The target is a bacterial cyclic nucleotide-binding domain-containing protein.

Target sequence: MSKIEELKKISIFAGFSDGEMGKLAPLFGERKFQAGEVMIPEQAENREVMILVDGQVAVEVATSLGQSSEKLVLTMELTPGRIIEWSCAIDTVKSGGTASARAVKETTVLVADGQAVFKACREDPGMGVKFIHQILLVVASRLKDTRLQLVSMAAQCNS

Starting binder sequence: MKEKKKSKKKKKLFRFLLRFLENEINKAAVLTKFLEFLLEFAENSGDGGGDFGVEAARRFRKFFRDAVPSFLRLIRAIRRN

Every structure here, and every gain, loss or tie in binding, is a computed estimate rather than a measurement.

Is predicted binding preserved, improved or reduced with lysine in place of the binder's Leu38?

Prediction: Reduced. Leucine lies against the target's Cys121, Gly128, Val129 and Ile132. A charge probably suits this nonpolar patch poorly, though the mutant has no reliable pose to show it.

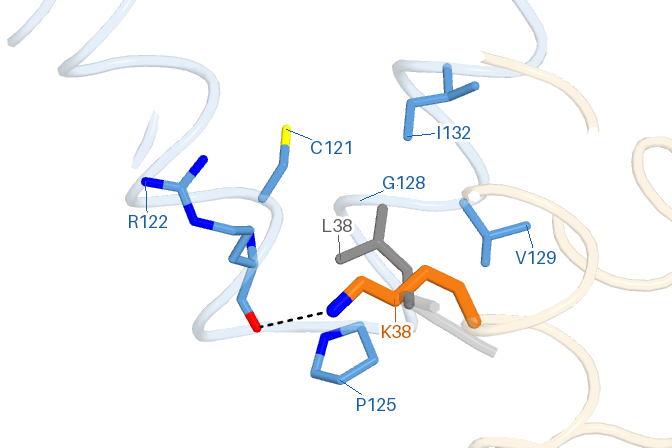
Lysine in place of Leu38 near target Cys121, Val129 and Ile132, with the old side chain gray, the new one orange and target residues blue. These views use one predicted model apiece and draw its polar contacts as dashes; the text counts only contacts that most of the models share.

Is a mutant with tyrosine in place of Leu39 and asparagine in place of Ile78 expected to keep, gain or lose binding?

Prediction: Likely to lose binding. Leu39 touches target Val129, while Ile78, on the binder's second helix, meets target Leu150 and Ala154. Extra bulk or polarity could disturb these contacts, but the pose is uncertain and neither replacement can be singled out.

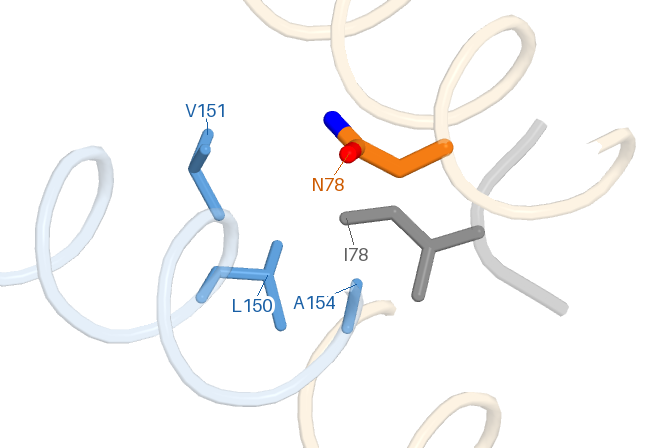
Asparagine in place of Ile78, with target Leu150, Val151 and Ala154.

With leucine in place of Lys27 and methionine in place of Val30, how does predicted affinity compare with the best design so far?

Prediction: It matches closely. Both positions touch target Ile90 before and after. The lysine's hydrogen bond to target Ser87 disappears, so it seems dispensable. The starting design stays.

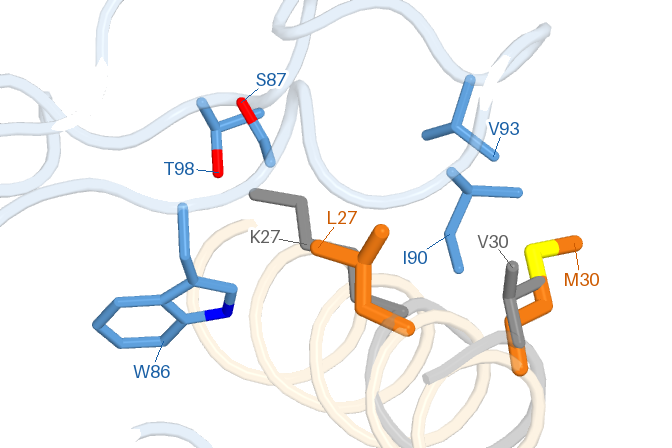
Leucine in place of Lys27 and methionine in place of Val30, with target Ser87 and Ile90.

True or false: tyrosine in place of Phe20, with asparagine in place of Leu38, strengthens predicted binding.

Prediction: False; it is essentially unchanged. Tyrosine keeps target Leu74 and Ala99 but loses Val61 and Thr146. Asparagine leaves the leucine's patch for target Pro125. Position 38 thus appears to accept a small neutral group more readily than lysine, at least in this pairing.

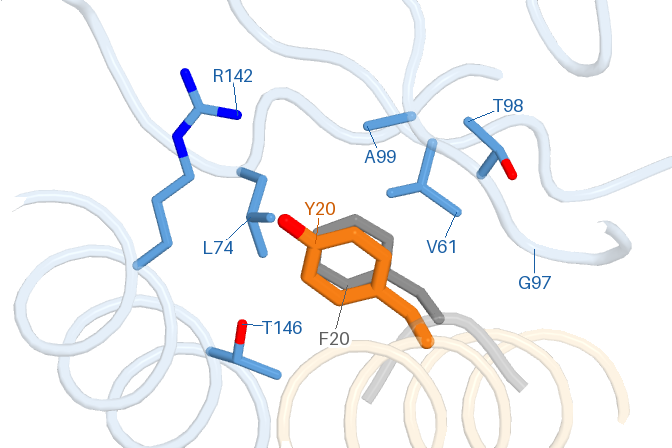
Tyrosine in place of Phe20, with target Val61, Leu74, Ala99 and Thr146.

With glutamate in place of Phe41, is the mutant a stronger or weaker predicted binder than the best design so far?

Prediction: Much stronger, and it becomes the best design so far. Both side chains touch only target Pro125. Glutamate may suit this site because it removes a little-used greasy ring and brings negative charge near target Arg122, but no salt bridge appears, and the contacts do not explain so large a gain.

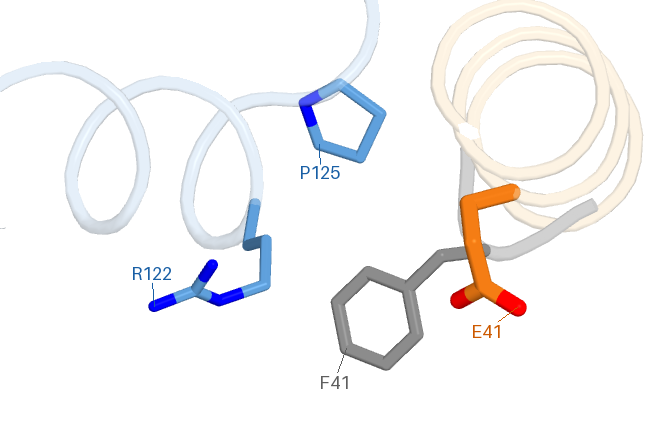
Glutamate in place of Phe41, with target Arg122 and Pro125.

Is predicted binding preserved, improved or reduced with tyrosine in place of Leu35 and valine in place of Phe52?

Prediction: Improved, and both replacements are carried forward. Tyrosine keeps the leucine's contacts with target Val129 and Ile132, reaches Leu136 and hydrogen bonds to His133. Position 52 has no lasting contact either way. A ring with a polar tip plausibly suits this mixed surface, though the gain belongs to the pair. The binder's Ser70 also gains a hydrogen bond to target Arg147.

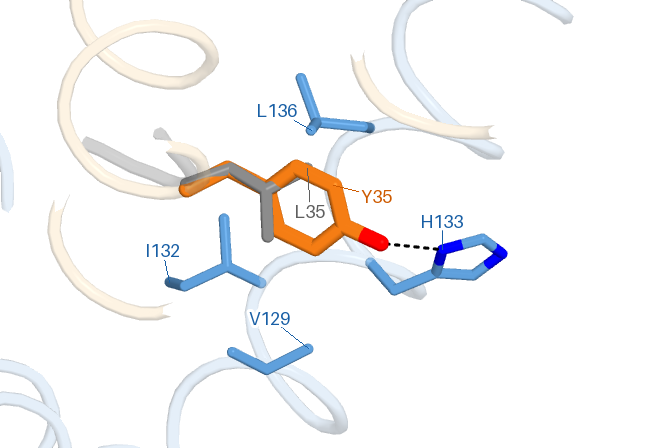
Tyrosine in place of Leu35, with target Val129, Ile132, His133 and Leu136.

Should leucine in place of Phe20 and asparagine in place of Phe60 be expected to keep, gain or lose binding?

Prediction: Likely to keep it, without displacing the best design so far. Leucine retains target Val61 and Thr98 and adds Gly97, but loses Leu74, Ala99 and Thr146. Asparagine gives up target Leu136 and Leu137 and hydrogen bonds to His133, perhaps compensating as the binder's Tyr35 loses that bond.

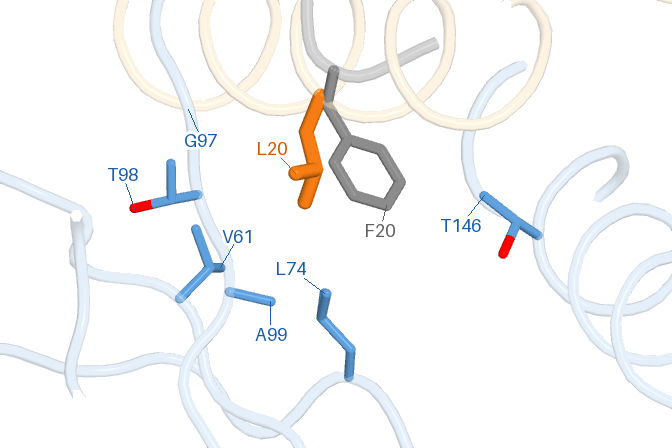
Leucine in place of Phe20, with target Val61, Leu74, Thr98 and Ala99.

How does a mutant with lysine in place of Leu31 and leucine in place of Ala42 compare in predicted affinity with the best design so far?

Prediction: It falls far short. Leu31 nestles among target Ile90, Ile135 and Leu136; lysine keeps only Ile135. Leu42 extends from target Pro125 to Gly126 and Val129, and the binder shifts. A charge in a greasy pocket is a likely cause, though crowding at position 42 may contribute.

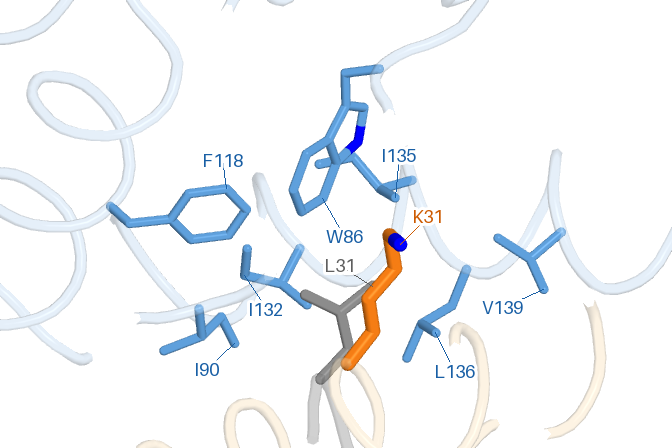
Lysine in place of Leu31, with target Ile90, Ile135 and Leu136.

True or false: tyrosine in place of Lys27, with valine in place of Leu31, strengthens predicted binding.

Prediction: False; it barely changes, and neither is kept. Position 27 moves from target Ile90 to Val93, and valine holds only target Leu136. Since valine loses contacts too, the lysine mutant's trouble more likely comes from charge or from Leu42 than from lost packing alone.

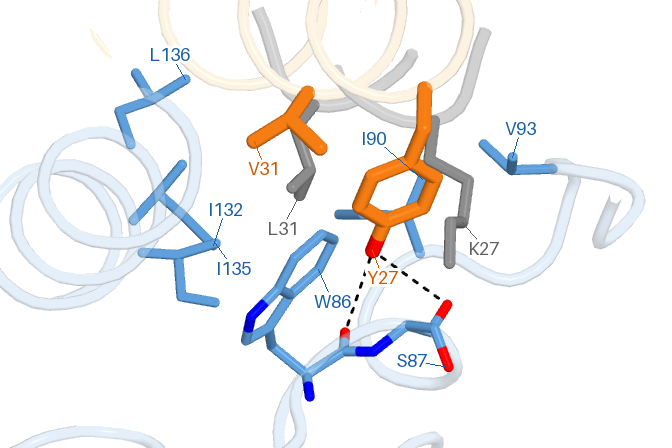
Tyrosine in place of Lys27 and valine in place of Leu31, with target Ile90, Val93 and Leu136.

Do arginine in place of Phe63 and valine in place of Ile75 make a stronger or weaker predicted binder?

Prediction: Weaker. Phe63 covers target Ala140, Leu143 and Lys144, and Ile75 reaches target Leu150; neither new residue holds a lasting contact. Arginine may be unwelcome beside the target's lysine, and valine may be too short.

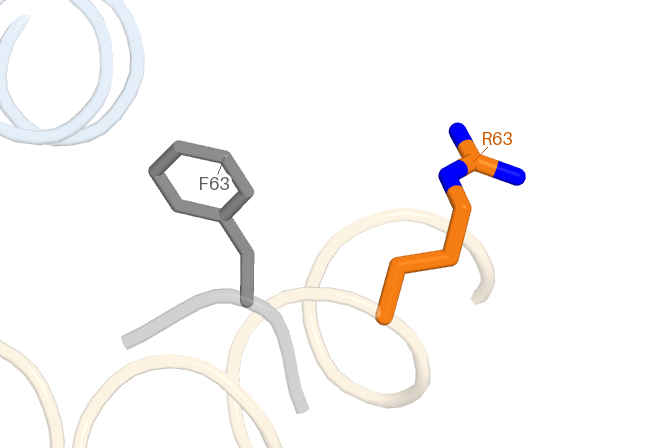
Arginine in place of Phe63, with the old binder laid onto the new pose and no target residue near enough to draw.

Is predicted binding preserved, improved or reduced with phenylalanine in place of Leu21 and leucine in place of Ala67?

Prediction: Improved, making this the best design so far. Leu21 only grazes target Leu143, and Ala67 has no lasting contact. Phenylalanine now spans target Leu143, Thr146, Arg147 and Leu150, while the new leucine meets Leu143 and Arg147. Together they seem to fill spare room along the target helix, one from each binder helix.

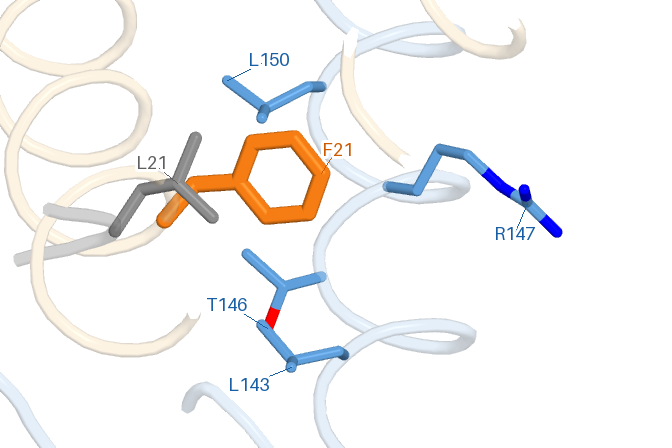
Phenylalanine in place of Leu21, with target Leu143, Thr146, Arg147 and Leu150.

Is a mutant with glutamate in place of Leu13 and leucine in place of Phe14 expected to keep, gain or lose binding?

Prediction: Likely to lose binding. Glutamate keeps target Thr63 and Met153, but loses Leu72 and sits near the like charge of target Glu70. Leu14 keeps target Met153 and Ala154 but loses Leu150. Repulsion is a plausible cause, although it is not isolated here.

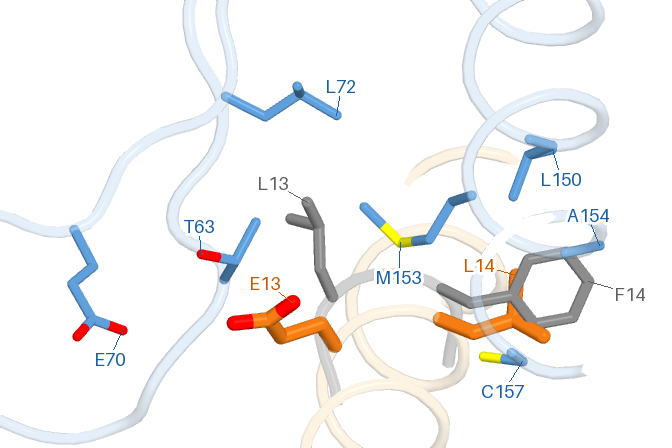
Glutamate in place of Leu13 and leucine in place of Phe14, with target Glu70, Leu72 and Met153.

With aspartate in place of Asn26 and methionine in place of Phe64, how does predicted affinity compare with the best design so far?

Prediction: It falls well short. Position 26 has no lasting target contact in either form. Phe64 spreads over target Leu136, Val139, Ala140 and Leu143, whereas methionine reaches only Leu143. Losing the broad ring is the likelier cause, though the added charge may matter.

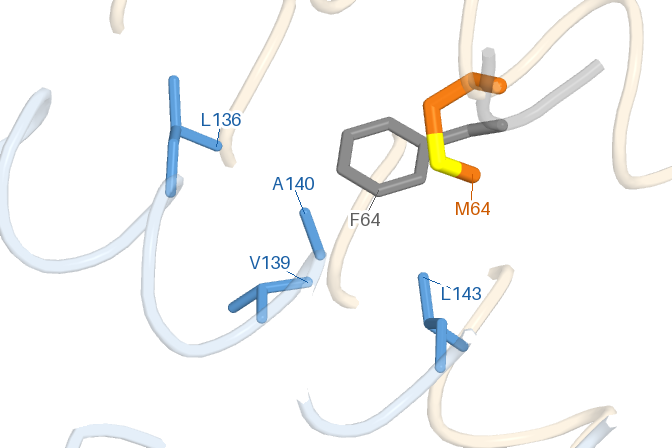
Methionine in place of Phe64, with target Leu136, Val139, Ala140 and Leu143.

True or false: arginine in place of Tyr35 strengthens predicted binding.

Prediction: False; it gets much weaker. Arginine still touches target Val129, Ile132 and Leu136, but loses both the packing and the hydrogen bond with His133. This lone replacement suggests that a flexible, charged chain cannot stand in for the ring on a largely nonpolar surface.

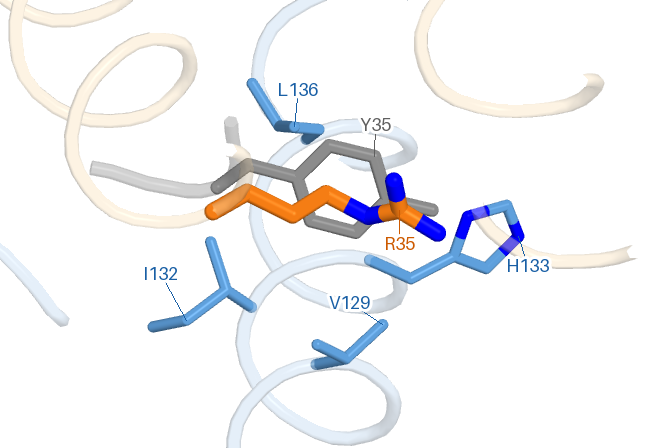
Arginine in place of Tyr35, with target Val129, Ile132, His133 and Leu136.

Do leucine in place of Phe14 and asparagine in place of Phe71 make a stronger or weaker predicted binder?

Prediction: Neither; the mutant is about on par and is not kept. Leu14 trades target Leu150 for Cys157. Asn71 gives up target Leu150 and Val151 but hydrogen bonds to Arg147, which may compensate. Leucine's acceptance here points toward Glu13 as the problem in the earlier pair.

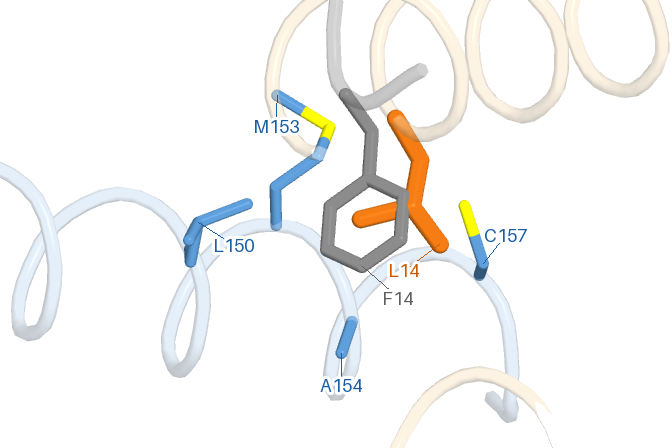
Leucine in place of Phe14, with target Leu150, Met153, Ala154 and Cys157.

Is predicted binding preserved, improved or reduced with glutamine in place of Ser70 and tyrosine in place of Phe71?

Prediction: Reduced. Glutamine loses the serine's hydrogen bond to target Arg147. Tyrosine stays against Arg147 but swaps target Leu150 and Val151 for Leu143. The Asn71 mutant gives up the same packing without penalty, so the missing hydrogen bond may matter more.

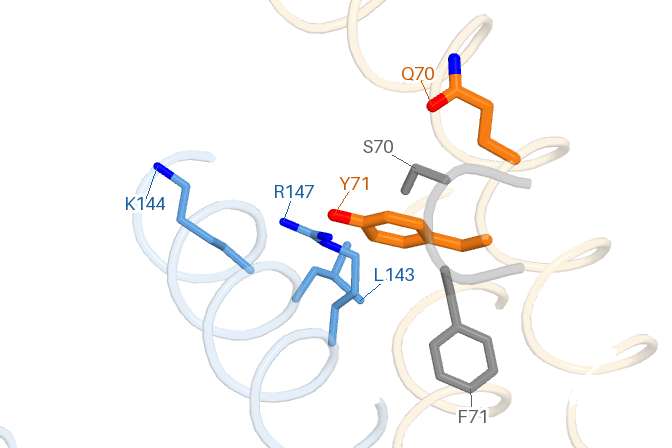
Glutamine in place of Ser70 and tyrosine in place of Phe71 near target Leu143, Lys144 and Arg147, with the old binder laid onto the new pose.

The best design overall carries Phe21, Tyr35, Glu41, Val52 and Leu67. It is predicted to bind far better than the start, with a confidently modelled interface.

Final binder sequence: MKEKKKSKKKKKLFRFLLRFFENEINKAAVLTKFYEFLLEEAENSGDGGGDVGVEAARRFRKFFRDLVPSFLRLIRAIRRN

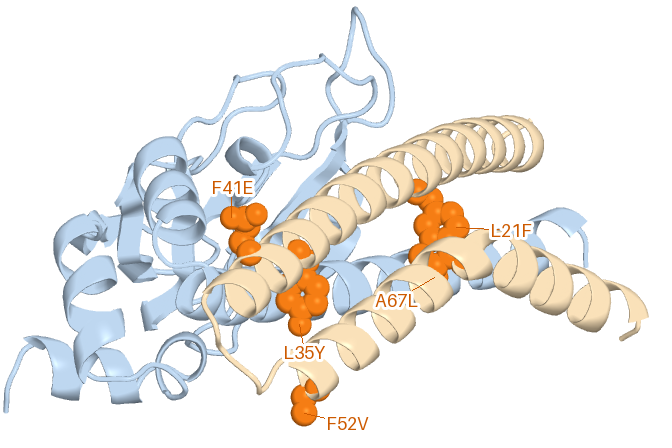
The whole final complex, with the target pale blue, the binder pale orange and side chains that differ from the start as orange spheres.

The predictions favor a binder whose two helices cover the target's largely nonpolar surface from Val129 to Ala154. They favor large hydrophobic side chains at binder positions 21, 63, 64 and 67, around target Leu143, and an aliphatic one at 31. Tyrosine suits position 35, where it both packs and bonds to target His133. Glutamate is preferred to phenylalanine at 41, and serine at 70 offers a hydrogen bond to target Arg147. Binder positions 14, 20, 27, 30, 60 and 71 appear more forgiving.

The predictions disfavor positive charge at binder positions 35 and 38. With less certainty, because the replacements come in pairs, they also disfavor positive charge at 31 and 63, negative charge at 13 beside target Glu70, and giving up the ring at 64.